# Editing a minibinder against a dipteran rhodanese domain

The starting design is a 64-residue minibinder that lays its first helix across a rhodanese domain-containing protein from Diptera.

Target sequence: MKFFTTIFVFLVGAVLINKIQMSEIEIATYEEIKDLPNHPEKLLIDVREPHELESTGKIPTSINIPLSKVKDALSNLDENDFKNTYGRTKPTKEDEIIFSCLLGGRAQKGAEAAVDLGYKNVKNYKGSWTEYAQKEGLKVE

Starting binder: QQQLSGEERERRRREEAEKRRQGEIEYARERIEYYDRSLASGAKPNPKHAQHKQALAQLEQQQQ

Predicted structure:
């Protein structure tokens, strides 16, 4: 009987671990970000404020949607309005969307907003501009 | 298409102002963390560190 009790406890623990992992947002790597020009089907969203990008430049292929506007942009803009505003096709719920900011904190919040809207393939580039700029030899600020 | 009432236009302005305020709060917080990490790594103090702390304090005191 102890063998079955141990299996039951382990199975319950495995279900809880899977539920936590299913709610976790995947972390994108610098290598994935650097390779984005070869993947026009993927969308990188920089959630920094516009004045930050004016100061530092941007990661190639990215669009800027300030964090406070992410939910409205992904839910309320139709395909034409999204493309006219950001220059990129609005992602479908199955398309890969990657969020970045300065250090990954705002990007995590943007990614969570996308998941709440039903986007299924969402990543956080946690290294964000700080890591990208360091590896590219650019200014962080 | 219906014309927005004066009350609705004012509510939209307050909402947009609050969004801008929240965006600047989040920016200041990430900047402060950036300088916190830099100091922990042995970098010299940067005057912008204190400037962002002051800006955050002012933004958090505002009520809209």
């Amino acid at each position: 009987m102890k063998f079955f009790t141990t299996i039951f406890v382990f199975l319950v623990g495995a279900v809880l671990i899977n539920k936590i992992q299913m709610s976790e947002i995947e972390i994108a790597t610098y290598e994935e970000i650097k390779d984005l020009p070869n993947h026009p089907e993927k969308l990188l969203i920089d959630v920094r404020e516009p004045h930050e990008l004016e100061s530092t430049g941007k990661i190639p292929t990215s669009i800027n949607i300030p964090l406070s506007k992410v939910k409205d942009a992904l839910s309320n803009l139709d395909e034409n309005d999204f493309k006219n505003t950001y220059g990129r096709t609005k992602p479908t719920k199955e398309d890969e969307i990657i969020f970045s900011c300065l250090l990954g904190g705002r990007a995590q919040k943007g990614a969570e907003a996308a998941v709440d809207l039903g986007y299924k393939n969402v990543k956080n580039y946690k290294g964000s501009w700080t890591e990208y700029a360091q590896k590219e030899g650019l200014k962080v600020e | 298409q219906q014309q927005l009432s004066g009350e609705e236009r004012e509510r939209r302005r307050r909402e947009e102002a609050e969004k801008r305020r929240q965006g600047e709060i989040e920016y200041a917080r990430e900047r402060i963390e950036y300088y916190d990490r830099s100091l922990a790594s042995g970098a010299k103090p940067n005057p912008k560190h204190a400037q962002h702390k002051q800006a955050l304090a002012q933004l958090e005191q505002q009520q809209q």

Binder Glu30 hydrogen-bonds to the backbone of target Leu102, Leu103, Gly105 and Arg106, and forms a salt bridge with that arginine. Binder Tyr27 rests against target His51 and Glu52, while binder Tyr34 covers target Leu103 and Val140. All structures and binding outcomes here are computational predictions, not measurements.

## 1. Glu26Met and Arg31Phe

These edits are expected to hurt badly. In the parent sequence, binder Glu26 pairs with target Lys109, and binder Arg31 lies against target Glu141. The candidate has no reliable pose, perhaps because hydrophobic side chains suit those charged partners poorly.

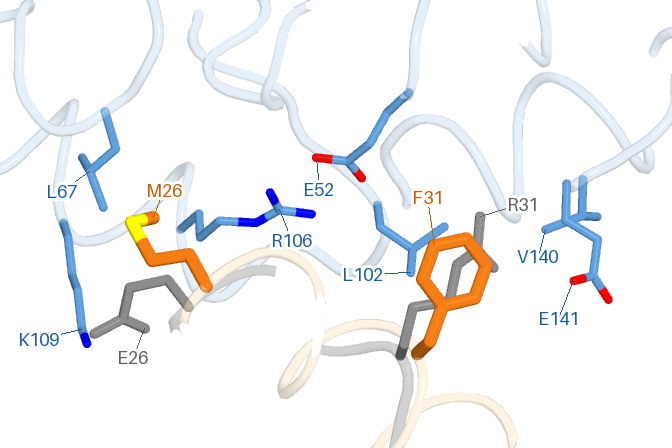
Glu26Met and Arg31Phe on the parent pose near target Lys109 and Glu141, with old side chains gray, new ones orange and target residues blue. These views use one predicted model apiece and draw its polar contacts as dashes; the text goes by what most predictions agree on, which may be fewer bonds.

## 2. Gly23Ser and Glu33Arg

Expect this pair to hurt greatly. Binder Gly23 grazes target Glu49, and binder Glu33 leans on target Leu103. With both replaced, docking becomes uncertain; crowding or positive charge near target Arg106 could be responsible.

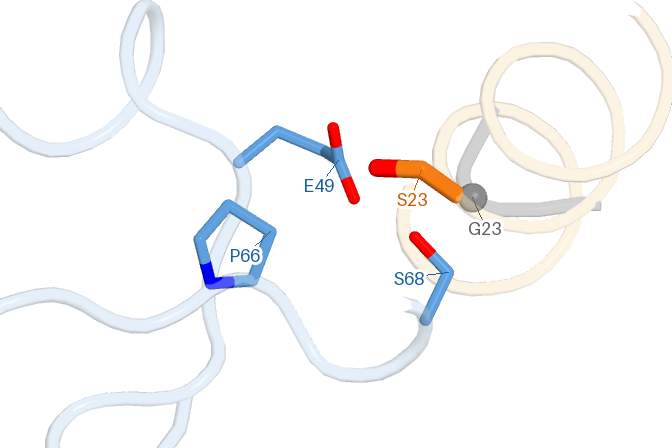
Gly23Ser on the parent pose near target Glu49, Pro66 and Ser68.

## 3. Tyr35Lys and Lys48Phe

The combination is expected to hurt severely. Binder Tyr35 and Lys48 normally offer target Glu141 a hydrogen bond and a salt bridge, respectively. Replacing both leaves no dependable placement, and their effects cannot be separated.

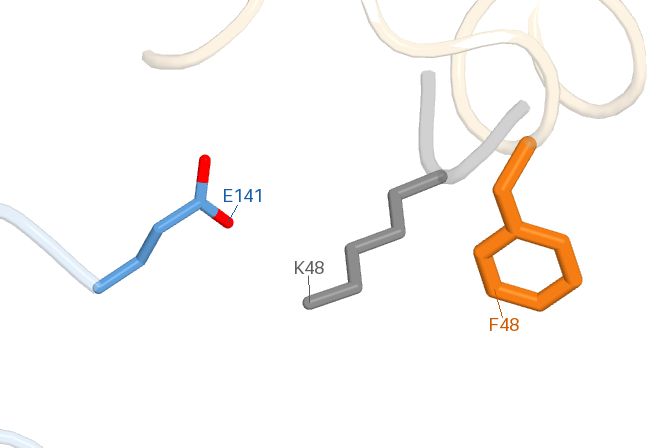
Lys48Phe on the parent pose beside target Glu141.

## 4. Tyr34Phe and Gln51His

Together, these are expected to help, and both enter the parent sequence. Binder Phe34 keeps target Leu103 and Val140 and adds Glu141. That glutamate's backbone gains a hydrogen bond from binder Arg31, while its bond to binder Tyr35 disappears. Dropping the hydroxyl may suit this greasy patch, though binder His51 could contribute despite making no steady contact.

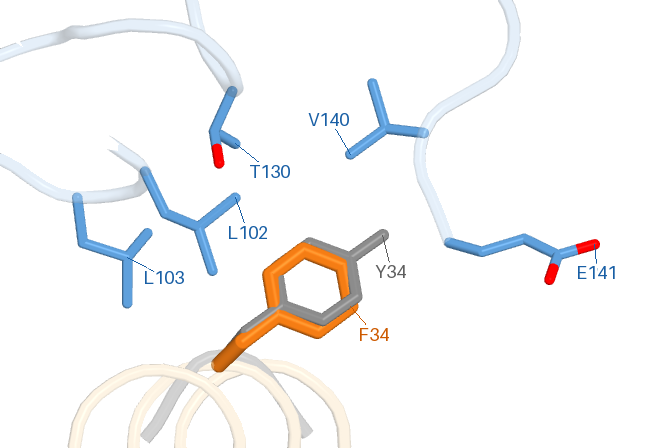
Tyr34Phe among target Leu103, Val140 and Glu141.

## 5. Lys19Ser and Arg31His

This candidate is expected to hurt binding substantially. Binder residue 19 loses its salt bridge to target Asp72, and binder residue 31 trades the target Glu141 backbone for packing on Leu102. Binder Glu24 also loses its hydrogen bond to target His51. These polar losses may outweigh the new contacts.

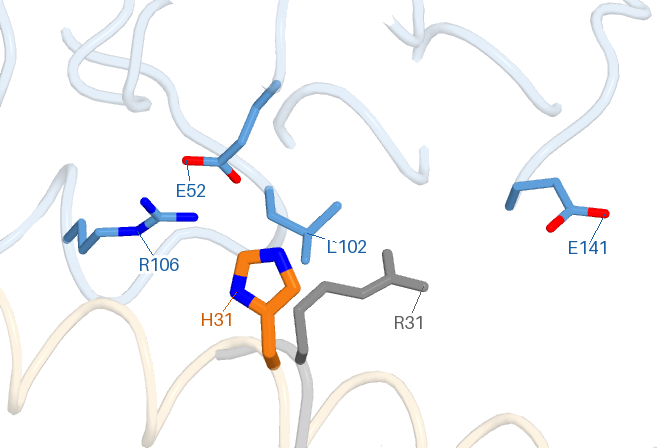
Arg31His near target Glu52, Leu102 and Glu141.

## 6. Lys19Ser and Ser38Arg

This pairing is expected to help and is carried forward. Binder Ser19 hydrogen-bonds to target Ser68, which it only brushes in candidate 5, possibly offsetting the lost bridge to target Asp72. Binder Arg38 has no steady partner, so contacts leave its role unexplained.

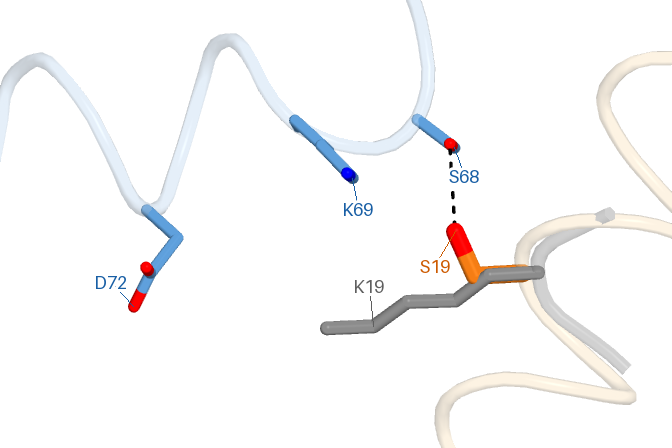
Lys19Ser beside target Ser68, Lys69 and Asp72.

## 7. Glu16Pro and Glu30Arg

Both together are expected to hurt heavily. Binder Glu16 ordinarily pairs with target Lys69, and proline may also disturb the helix. Arginine at binder position 30 puts positive charge where target backbone amides and Arg106 hold a carboxylate. No convincing pose emerges.

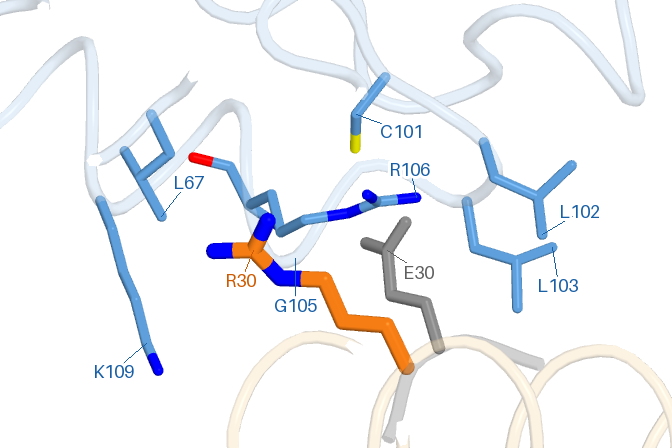
Glu30Arg on the parent pose near target Leu102, Leu103, Gly105 and Arg106.

## 8. Tyr27Asn and Glu30Asp

The shorter side chains are expected to hurt. Binder Asp30 retains the salt bridge to target Arg106 but loses the backbone hydrogen bonds, suggesting that reach matters alongside charge. Binder Asn27 keeps target Glu52 but loses His51, which may also cost something.

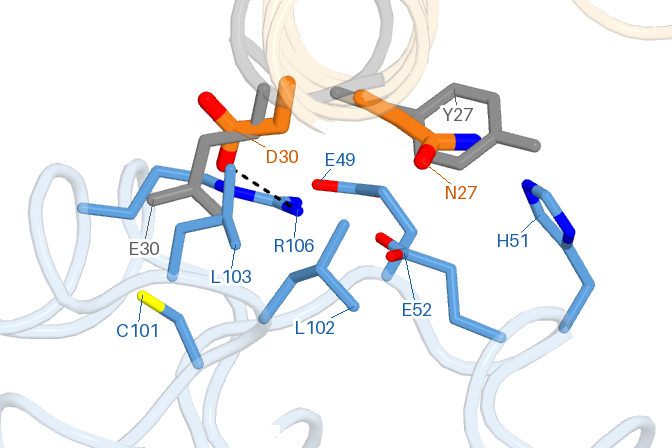
Tyr27Asn and Glu30Asp near target His51, Glu52 and Arg106.

## 9. Arg31Lys and Arg37Lys

These swaps are expected to make little difference, and the parent sequence stays. Binder Lys31 exchanges a backbone hydrogen bond for a salt bridge with target Glu141, which binder Tyr35 also engages again. Binder Lys37 loses target Leu103, so gains and losses may cancel.

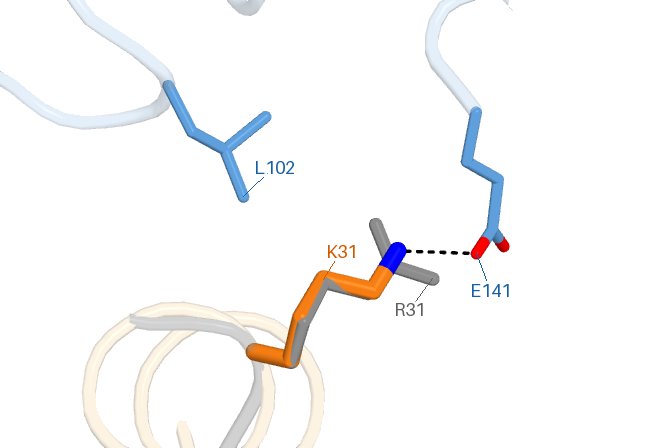
Arg31Lys near target Leu102 and Glu141.

## 10. Tyr27Asn and Glu30Tyr

Expect these edits to hurt sharply. They remove the binder's ring beside target His51 and its carboxylate beside target Arg106, leaving no trustworthy pose. Candidate 8 shares Asn27 and suffers less, so bulky, neutral tyrosine appears a poorer substitute than aspartate.

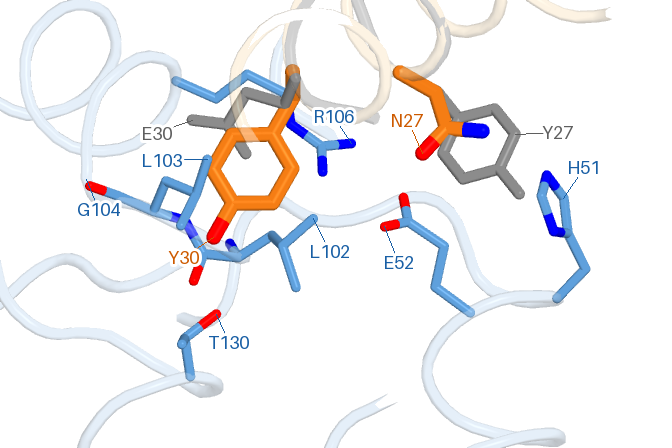
Tyr27Asn and Glu30Tyr on the parent pose near target His51, Leu103 and Arg106.

## 11. Glu26Asp and Phe34Tyr

Although conservative, the pair is expected to hurt. Binder Asp26 keeps target Arg106 and Lys109, and binder Tyr34 keeps target Leu103 and Val140. The result fits a preference for phenylalanine, but these retained contacts do not explain it.

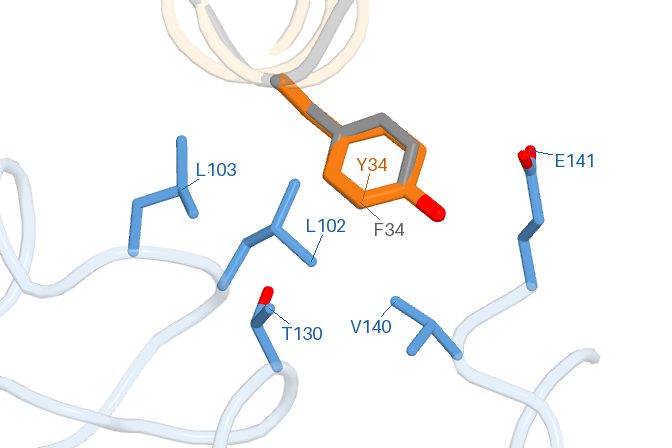
Phe34Tyr among target Leu103, Thr130 and Val140.

## 12. Arg37His and Arg38Gln

Replacing both arginines is expected to hurt considerably. Binder His37 largely lets go of target Leu103, while binder Gln38 only skims target Val140 and Glu141. Binder Arg31 also loses its hydrogen bond. Reduced packing and less positive charge near the target's acidic end are plausible causes.

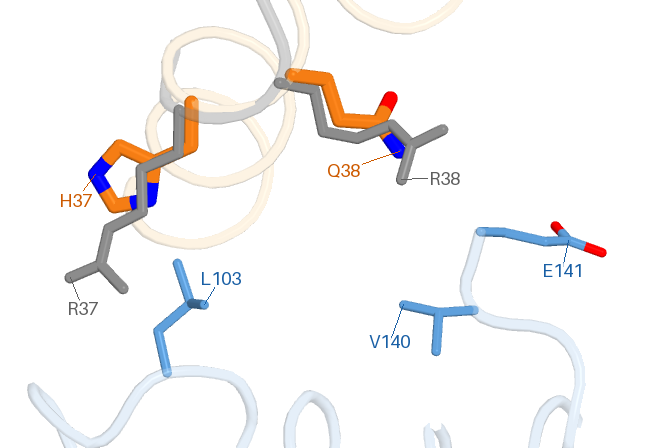
Arg37His and Arg38Gln near target Leu103, Val140 and Glu141.

## 13. Glu16Tyr and Phe34Ala

These changes are expected to hurt a great deal. Tyrosine cannot reproduce the salt bridge to target Lys69, and alanine is probably too small to cover target Leu103 and Val140. The binder's placement becomes uncertain.

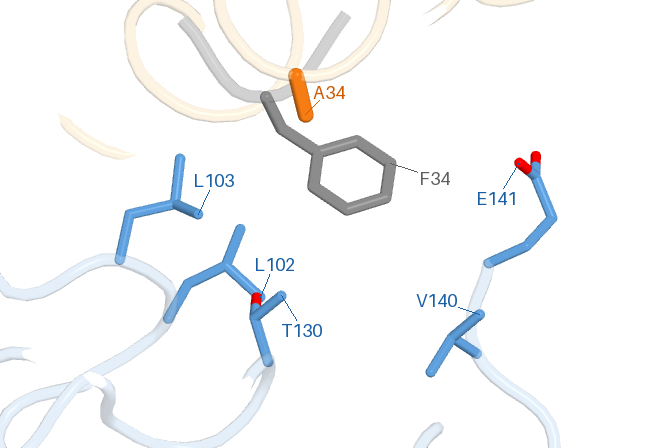
Phe34Ala near target Leu102, Leu103 and Val140.

## 14. Glu24Gln and Arg31His

Here the edits are expected to help, and the parent sequence takes both. Binder Gln24 gives up a hydrogen bond to target His51 but removes a negative charge beside target Glu49. Binder His31 leaves the target Glu141 backbone to hydrogen-bond with Glu52 and pack against Leu102. In candidate 5, His31 lacks that bond, so its value seems to depend on context.

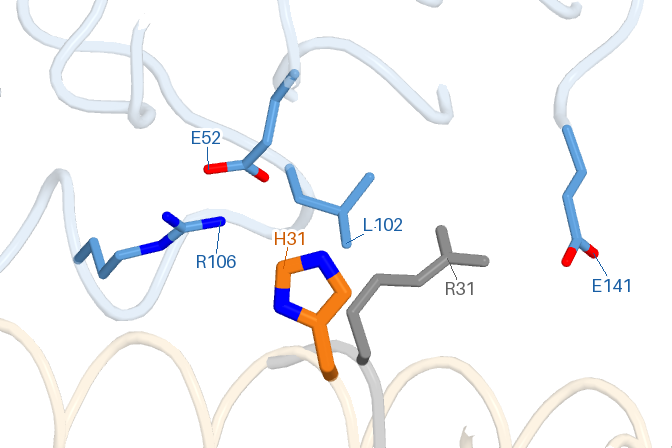
Arg31His among target Glu52, Leu102 and Glu141.

## 15. Arg20Thr and Tyr27Trp

This pair is expected to hurt markedly. Binder residue 20 hardly reaches target Ser68 either way. Binder Trp27 gains a hydrogen bond to target Glu52 but loses tyrosine's packing on Glu49, His51 and Glu52 and its bond to His51. The larger ring probably fits poorly.

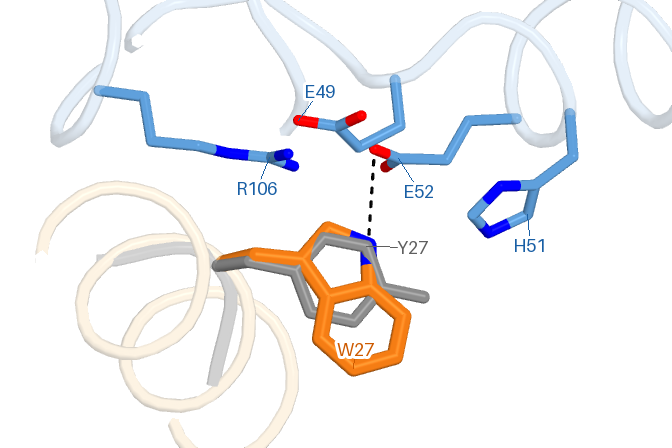
Tyr27Trp beside target Glu49, His51 and Glu52.

## 16. Ser19Ala and Glu30Leu

Removing these polar groups is expected to hurt. Neither new side chain can hydrogen-bond to the target backbone, which may explain why the binder relocates. Its Ala19 now meets target Pro40, and its Leu30 meets target Gly57, Trp129 and Leu138.

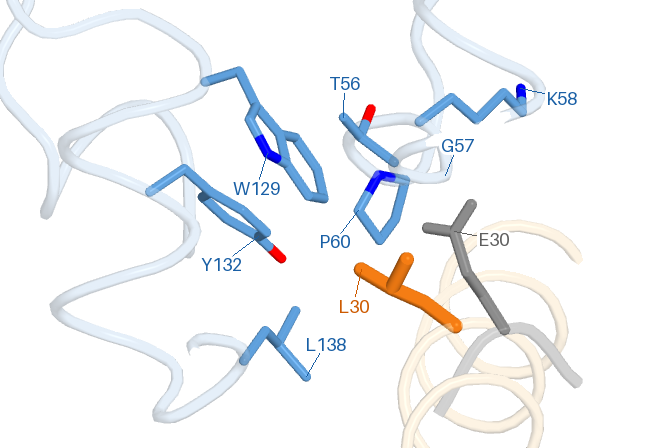
Glu30Leu near target Gly57, Trp129 and Leu138, with the old binder laid onto the new pose.

## 17. Tyr35His and Arg38Ala

The expected effect is about neutral, and neither edit is kept. In the current parent sequence, binder Tyr35 hydrogen-bonds to target Glu141 and binder Arg38 forms a salt bridge with it. Both interactions disappear, suggesting they are dispensable here.

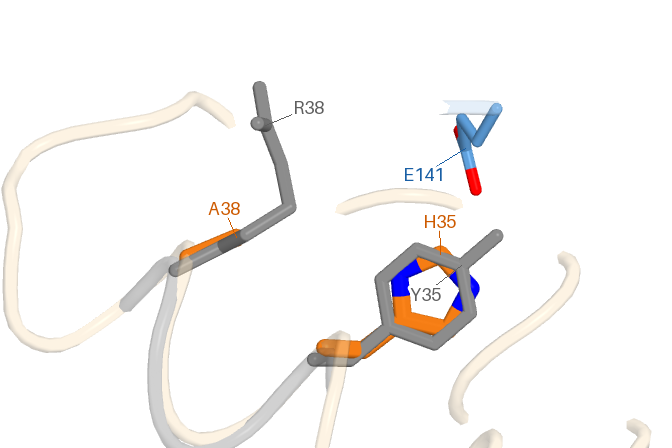
Tyr35His and Arg38Ala beside target Glu141.

## 18. Glu26Asp and Glu30Val

These substitutions are expected to hurt badly. The pose shifts, taking binder Asp26 from target Leu67 and Lys109 to a salt bridge with Lys58. Binder Val30 settles on target Lys58 and Pro60, probably because it cannot supply glutamate's hydrogen bonds at the original site.

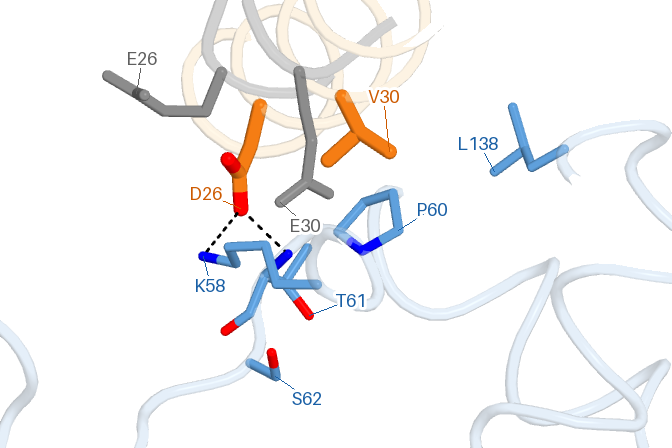
Glu26Asp and Glu30Val near target Lys58 and Pro60, with the old binder laid onto the new pose.

## 19. Glu33Arg and Arg38Pro

Expect this combination to hurt severely. It reverses a binder charge beside target Leu103 and removes a salt bridge to target Glu141, leaving no reliable pose. Proline may distort the helix, while Glu33Arg is also suspect after candidate 2, though never isolated.

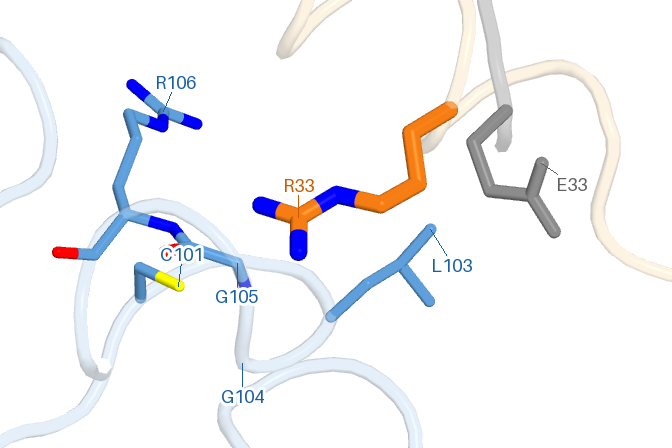
Glu33Arg on the parent pose near target Leu103 and Arg106.

## What this target wants

Candidate 14 is the best overall, and its edits together are expected to help greatly relative to the start. It carries Lys19Ser, Glu24Gln, Arg31His, Tyr34Phe, Ser38Arg and Gln51His.

Final binder: QQQLSGEERERRRREEAESRRQGQIEYAREHIEFYDRRLASGAKPNPKHAHHKQALAQLEQQQQ

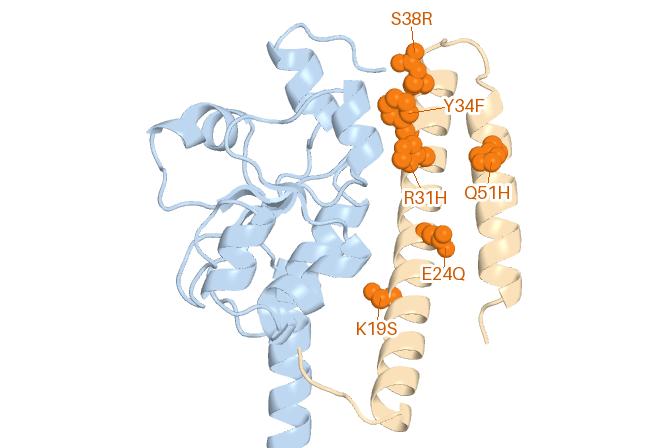
The final complex, with the target pale blue, the binder pale orange and side chains that differ from the start as orange spheres.

Because the edits come in pairs, individual preferences are inferences. Above all, the predictions favor glutamate at binder position 30, with the charge and reach to engage the target backbone from Leu102 through Arg106. Around it, they favor binder Tyr27 against target His51 and Glu52, binder Phe34 over target Leu103 and Val140, and binder Glu26 beside target Lys109. Binder Glu33 and Arg37 provide long side chains that flank target Leu103.

In the right combination, the models also favor binder Ser19 bonding to target Ser68, a neutral binder Gln24 near target Glu49, and binder His31 bonding to target Glu52. The bonds from binder positions 35 and 38 to target Glu141 look more negotiable.

The predictions argue against replacing the binder's Glu30, resizing its Tyr27, removing its ring at 34, putting arginine at 33, or introducing proline into its first helix.